Substitutions in a nanobody designed against a bacterial gamma-butyrobetaine hydroxylase-like domain

The starting design is a 123-residue nanobody (VHH) that lays its CDR3 loop along a strand of the target, a bacterial gamma-butyrobetaine hydroxylase-like N-terminal domain-containing protein. All structures and binding effects described here are computed, not measured.

Target sequence: MDPTPVEIRRVEDRELHITWTDGHQSILPNKYLRAHCACAMCVNELTGERVLNPRSIPEDVRAVEISLVGRYAVQIRWSDGHSTGIYPFERLRALCPCDACQKR

Starting design: QVQLVESGGGLVQAGGSLRLSCAASGRTISNYNMAWFRQAPGKEREFVAAVDWGGRTYYADSVKGRFTISRDNAKNTVFLQMNSLKPEDTAVYYCAAAEALGGALVFIDPGYWGQGTQVTVSS

Computed backbone of the complex, before any changes:
């Protein structure tokens, strides 16, 4: 069974900390996570090409609201006005930048 | 409103056992996901174990095989049986509860927490 988030915390307006059921902790910087949004405004759904310019993301972007989507994802409303980003739990784990997660 | 009170902490020698209890009041816990977290001095709070509203259990790798979480909805109480204790298990242990919205386990900027109970494992 894949790990699932147990706790998601917003830390110092800079990053999210996610604690997983296997005990792992992920630190996901806000700008990094915002840049990896996969919604239709950030990715061309017909070609798969990313249309979001990462330079357009404010350095101080922060998560204004985090809510659950079913049993499988969170939706994040970002301070730059972007609110259509849904992040499946599997994707959040895959995005974890630590060495152990990147080897997978 | 859910109020959580932990008990059963104390001093124990390495290899020993303790059983923590988390008594809930204000509402029944039958629709709540319940979890234990712990925080050692100078460290971030970390996940220990959880039991969801349907009774499924989850354990951090560091405690698997040694700790057992259970819930008794009729007594409105959650337990953590801790066996084979190590000095590394020394921490304040917190009980947490969150409504089981959408069936997900996750605690977002957590909702309800107890005041904690100290567990000290001497070598």
């Amino acid at each position: 069974m894949d790990p699932t988030p147990v706790e998601i915390r917003r830390v110092e307006d800079r990053e999210l900390h996610i604690t997983w059921t296997d005990g792992h902790q992920s630190i996901l910087p806000n700008k990094y996570l915002r840049a990896h949004c996969a919604c239709a405004m950030c990715v061309n759904e017909l070609t798969g090409e990313r249309v979001l310019n990462p330079r357009s993301i404010p350095e101080d972007v922060r998560a204004v609201e985090i809510s659950l989507v079913g049993r499988y994802a969170v939706q994040i409303r970002w301070s730059d006005g972007h609110s259509t980003g849904i992040y499946p739990f599997e994707r959040l784990r895959a995005l974890c930048p630590c060495d152990a997660c990147q080897k997978r | 409103q859910v109020q959580l009170v932990e008990s059963g902490g104390g001093l124990v020698q390495a290899g020993g056992s303790l059983r923590l209890s988390c008594a809930a009041s204000g509402r029944t816990i039958s629709n709540y996901n319940m979890a234990w977290f712990r925080q050692a001095p100078g460290k971030e709070r970390e996940f220990v174990a959880a039991v969801d509203w349907g009774g499924r259990t989850y354990y951090a790798d560091s405690v698997k095989g040694r700790f057992t979480i259970s819930r008794d909805n009729a007594k409105n109480t959650v337990f953590l049986q801790m066996n084979s204790l190590k000095p590394e298990d020394t921490a304040v242990y917190y009980c947490a509860a969150a409504e089981a919205l959408g069936g997900a386990l996750v605690f977002i900027d957590p909702g309800y927490w107890g005041q904690g109970t100290q567990v000290t494992v001497s070598s």

Numbering is sequential along each chain, and all substitutions are in the binder. In CDR3, Phe107 and Asp109 pair with the target backbone at Val6 and Ile8, while Val106 and Ile108 meet a hydrophobic patch around target Leu68. Framework Phe37 and Phe47 cover target Val6. Binder Glu44, Arg45 and Asp109 form salt bridges with target Arg9, Glu7 and Arg10, respectively.

The CDR3 substitution p.Leu105Ser is predicted to be damaging. Leucine only grazes target Thr4, Pro5, Val6 and Thr21, which does little to explain why the mutant cannot be placed reliably.

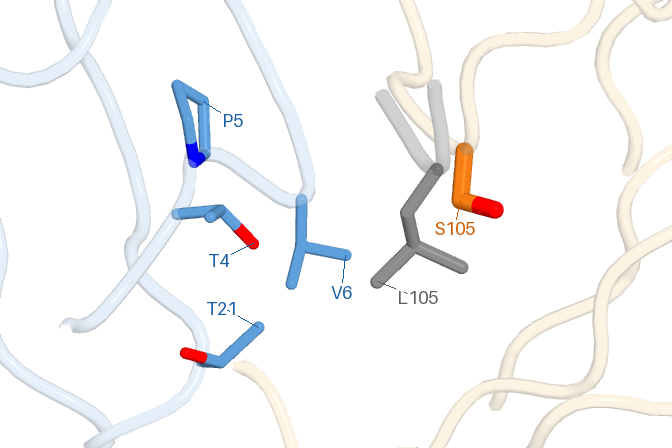
Substitution p.Leu105Ser near target Pro5 and Val6, with the old side chain gray, the new one orange and target residues blue. Here and below, any dashes link polar atoms that lie close in one sampled model; the text counts only contacts that most of the models share.

Combining p.Leu105Glu with p.Phe107Tyr reduces predicted binding. A charge and a hydroxyl enter positions that lay against nonpolar target Val6, and the binding mode becomes uncertain. Either could be responsible.

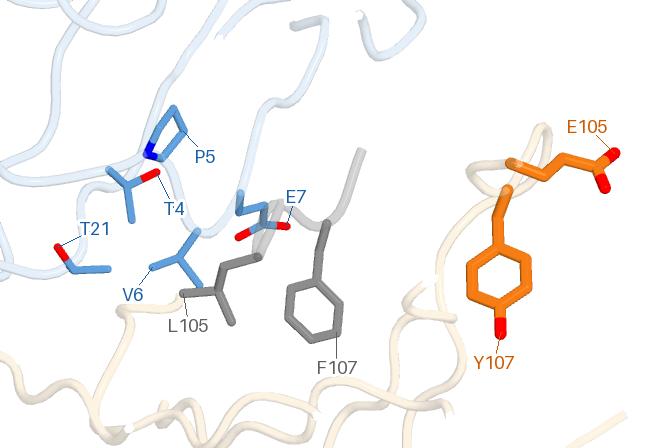
Substitutions p.Leu105Glu and p.Phe107Tyr, laid onto the earlier pose near target Val6 and Glu7.

In CDR3, p.Gly102Ala is predicted to be tolerated, without benefit. Alanine rests against target Gly70, which glycine only brushed, but binder Pro110 loses contact with target Glu7. The starting design is retained.

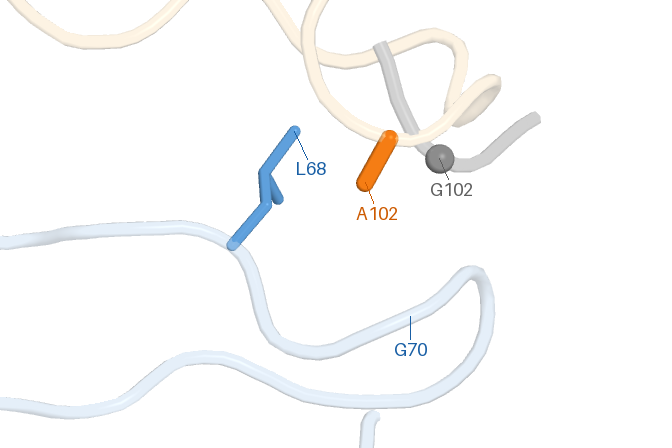
Substitution p.Gly102Ala with target Leu68 and Gly70.

With p.Val106Ile and p.Phe107Pro, the modelled interaction gets weaker, and no dependable arrangement emerges. Valine fitted against target Pro5, Ile8 and Leu68. Isoleucine may crowd that site, while proline lacks the amide hydrogen used in strand pairing.

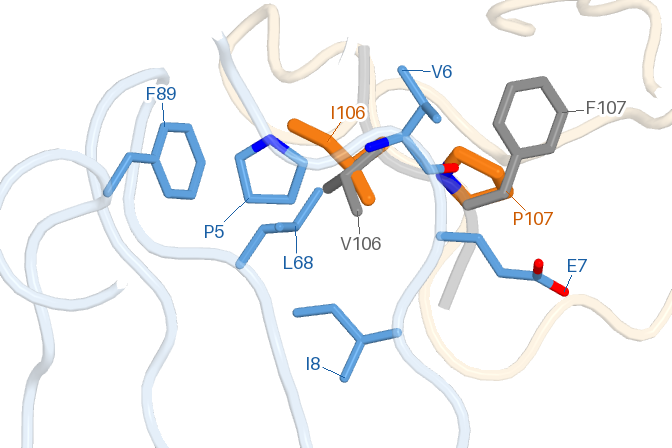
Substitutions p.Val106Ile and p.Phe107Pro with target Pro5, Val6, Ile8 and Leu68.

The CDR3 pair p.Ala104Ile and p.Phe107Leu is expected to hurt. Alanine lay against target Leu68, Arg71 and Phe89, and phenylalanine against target Val6 and Glu7. The mutant's placement is too uncertain to show what replaces these contacts.

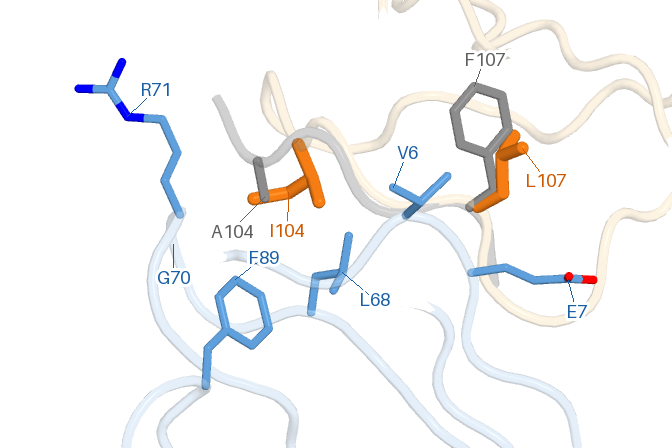
Substitutions p.Ala104Ile and p.Phe107Leu with target Val6, Leu68, Arg71 and Phe89.

Alone, p.Phe107Tyr is predicted to destabilize the complex, which loses its defined geometry. Only a hydroxyl is added, suggesting that the ring's site by target Val6 and Glu7 accommodates extra length or polarity poorly.

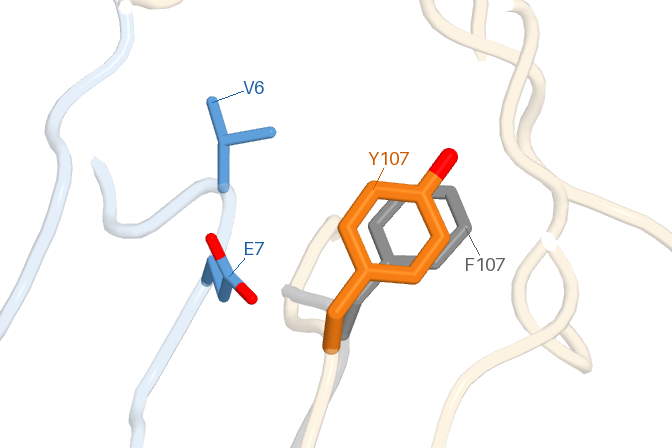
Substitution p.Phe107Tyr with target Val6 and Glu7.

In CDR2, p.Arg56His leaves predicted binding essentially unchanged. Neither residue touches the target consistently, and the starting design remains the best design so far.

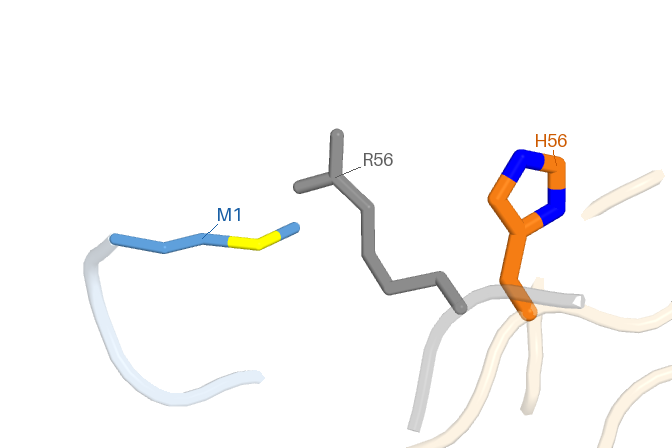
Substitution p.Arg56His with target Met1.

Pairing p.Gly102Ala with p.Ile108Phe is predicted to be advantageous. Phenylalanine keeps isoleucine's contacts with target Ile66 and Leu68 and also reaches Ile8, probably filling the hydrophobic patch more completely. Binder Asp109 gains packing against target Arg9, while binder Phe47 and Tyr58 leave target Thr21. Alanine again meets target Gly70 but was neutral alone, so the gain points to phenylalanine. Both substitutions are carried forward.

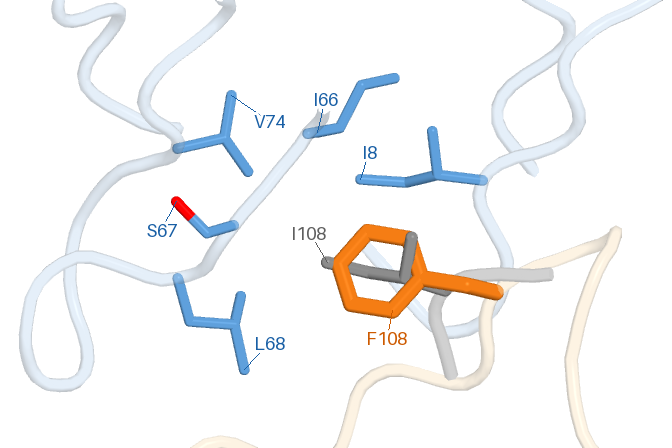
Substitution p.Ile108Phe with target Ile8, Ile66, Leu68 and Val74.

On this background, p.Leu105Gln greatly reduces predicted binding. Leucine's glancing contacts with target Pro5 and Val6 again fail to explain the loss of a reliable binding mode.

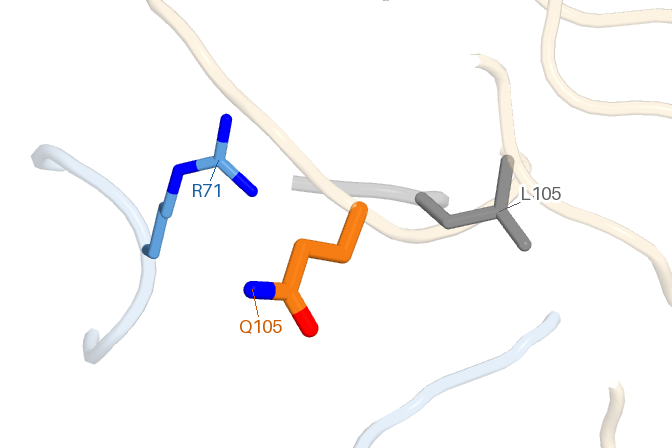
Substitution p.Leu105Gln with target Arg71.

The CDR3 substitution p.Pro110Asp is predicted to stabilize the complex. Proline, which by now rests against target Arg10, gives way to a salt bridge with it. Binder Asp109 bridges to the same arginine, so paired carboxylates seem to suit this positive site. This mutant becomes the best design so far.

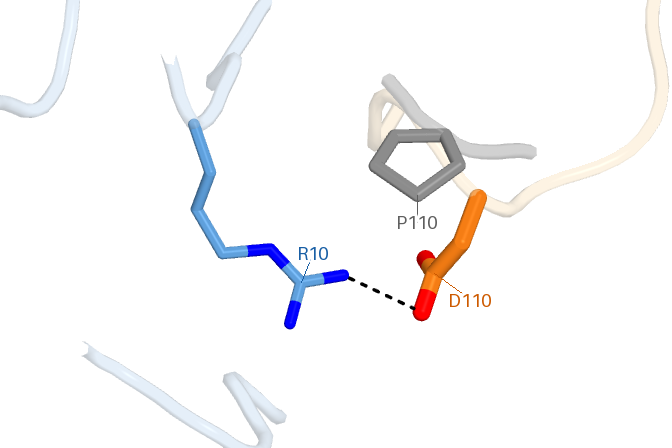
Substitution p.Pro110Asp with target Arg10.

With p.Phe107Met and p.Asp109Gly, the modelled interaction gets much weaker. Methionine preserves the backbone bonds to target Val6 and Ile8, but glycine gives up aspartate's hold on target Ile8, Arg9 and Arg10. The binder shifts and its Asp110 salt bridge breaks. These losses suggest glycine as the main cause, although it is not tested alone.

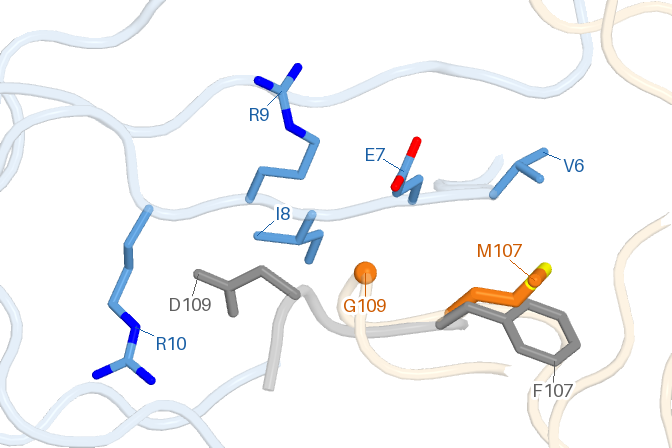
Substitutions p.Phe107Met and p.Asp109Gly along target Val6 to Arg10.

The substitution p.Ala104Phe is predicted to be highly damaging. Both residues lie against target Arg71 and Phe89, so the contacts leave the result unexplained.

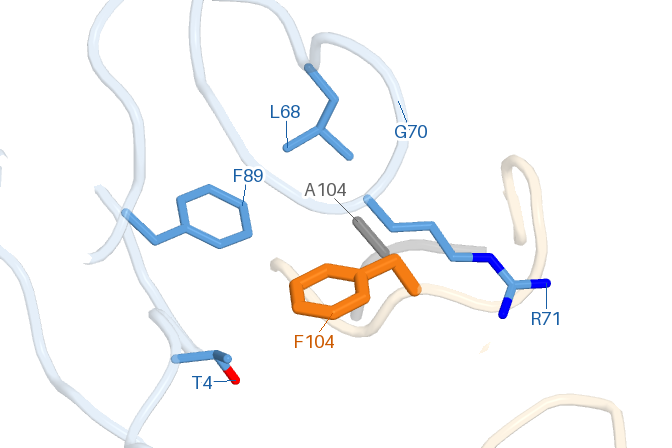
Substitution p.Ala104Phe with target Arg71 and Phe89.

Together, p.Phe108Ser and p.Asp109Pro are expected to hurt severely, and the model settles on no clear orientation. Serine probably cannot replace the ring against target Ile8, Ile66 and Leu68. Proline removes both the charge facing target Arg10 and a backbone hydrogen-bond donor.

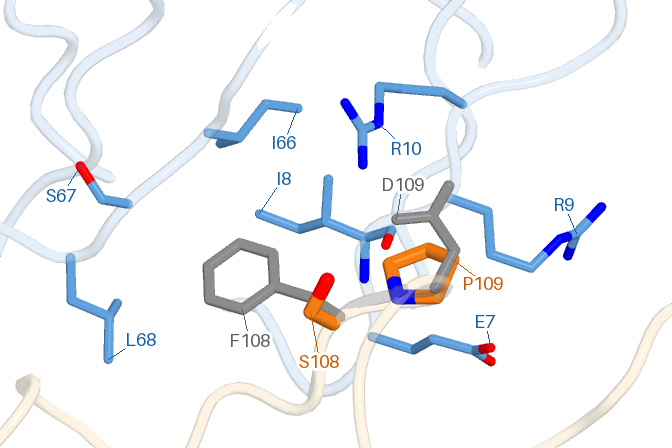
Substitutions p.Phe108Ser and p.Asp109Pro, laid onto the earlier pose near target Ile8, Arg10, Ile66 and Leu68.

For p.Leu105Ile with p.Phe107Val, predicted binding is sharply reduced and the placement is doubtful. The original residues skimmed target Pro5 and Val6 and paired with the target strand, respectively. Both replacements remain hydrophobic but branch next to the backbone, so shape may matter here.

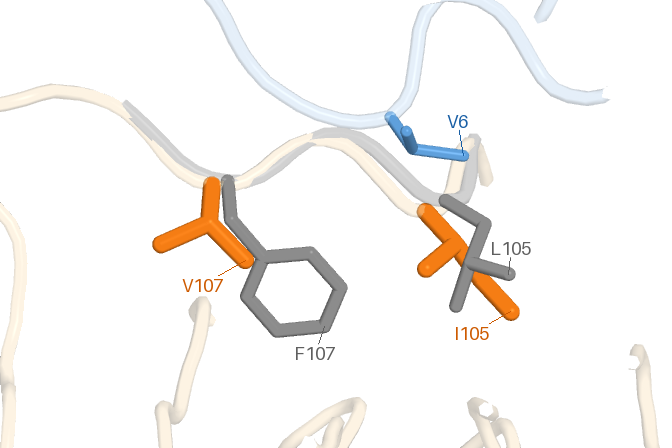
Substitutions p.Leu105Ile and p.Phe107Val with target Val6.

The CDR3 pair p.Ala100Gly and p.Leu101Ala is expected to help. Neither position has a persistent target contact before or after, so an effect on loop conformation is only a conjecture. Both substitutions are kept.

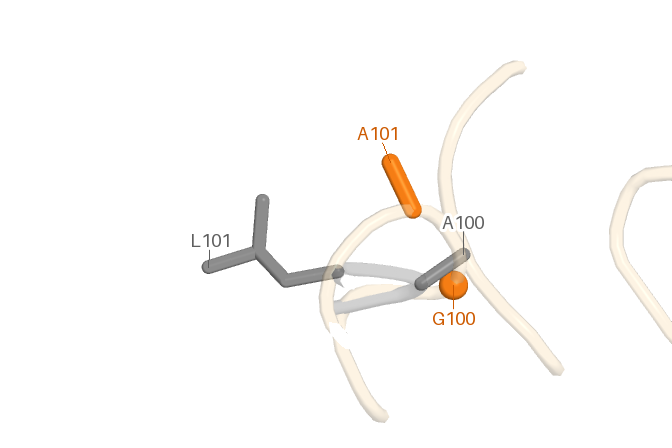
Substitutions p.Ala100Gly and p.Leu101Ala, with no target residue close enough to draw.

Introducing p.Gly103Ala and p.Asp109Gln is predicted to destabilize the complex markedly. Alanine adds a backbone hydrogen bond to target Arg71, which glycine hardly reached. Glutamine still contacts target Arg9 and the Arg10 backbone, but loses the salt bridge and the pairing with target Ile8. Binder Glu44 and Phe108 also lose contact with target His17 and Val74, respectively. These losses plausibly outweigh the new bond.

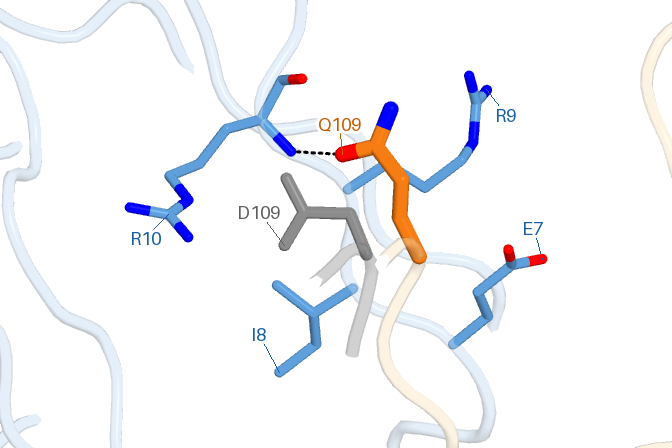
Substitution p.Asp109Gln along target Glu7 to Arg10.

With p.Ala104Gln and p.Leu105Gly, predicted binding is improved, and both are kept. Alanine bonded to the backbone of target Gly70 and lay against Arg71 and Phe89, whereas glutamine only brushes target Val6 and Thr21. Glycine, like leucine, skims target Pro5 and Val6, and binder Ala101 now meets target Arg71. Glycine's flexibility may let the loop rearrange, but the two effects cannot be separated.

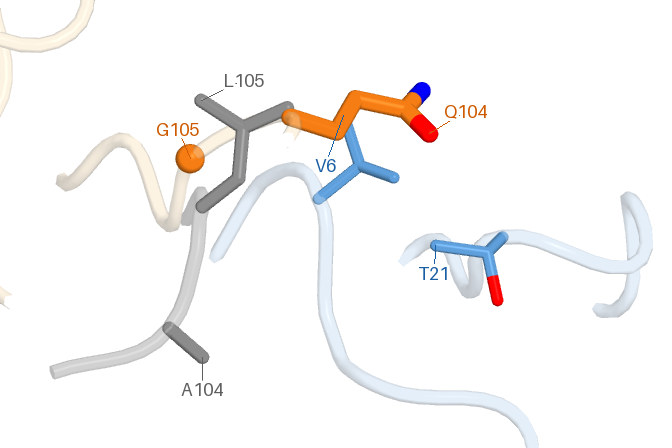
Substitutions p.Ala104Gln and p.Leu105Gly near target Val6 and Thr21, with the old binder laid onto the new pose.

This last mutant is the best overall, with a confidently modelled interface and predicted binding far better than at the start. It carries p.Ala100Gly, p.Leu101Ala, p.Gly102Ala, p.Ala104Gln, p.Leu105Gly, p.Ile108Phe and p.Pro110Asp.

Final design: QVQLVESGGGLVQAGGSLRLSCAASGRTISNYNMAWFRQAPGKEREFVAAVDWGGRTYYADSVKGRFTISRDNAKNTVFLQMNSLKPEDTAVYYCAAAEGAAGQGVFFDDGYWGQGTQVTVSS

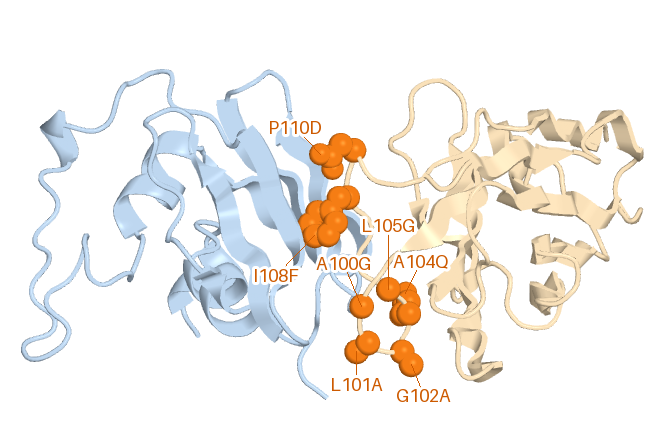
The final complex, with the target pale blue, the binder pale orange and side chains that differ from the start as orange spheres.

The predictions favor a binder whose positions 107 and 109 pair with the target backbone at Val6 and Ile8. They favor hydrophobic side chains over the target's Ile8 and Leu68 patch, with valine retained at binder position 106 and an aromatic ring at 108, and aspartates at 109 and 110 facing target Arg10. Framework Phe37, Phe47 and Trp113 supply aromatic packing around target Val6 and Glu7, while binder Glu44 and Arg45 complement target Arg9 and Glu7. None of these framework residues is varied.

The predictions argue against replacing binder Phe107 or Asp109, since every such mutant fares worse, although most carry a second substitution. Small residues are favored at binder positions 100 to 102. Phenylalanine at 104 and serine or glutamine at 105 are disfavored individually, whereas Gln104 with Gly105 is favored, so these two binder positions are best considered together.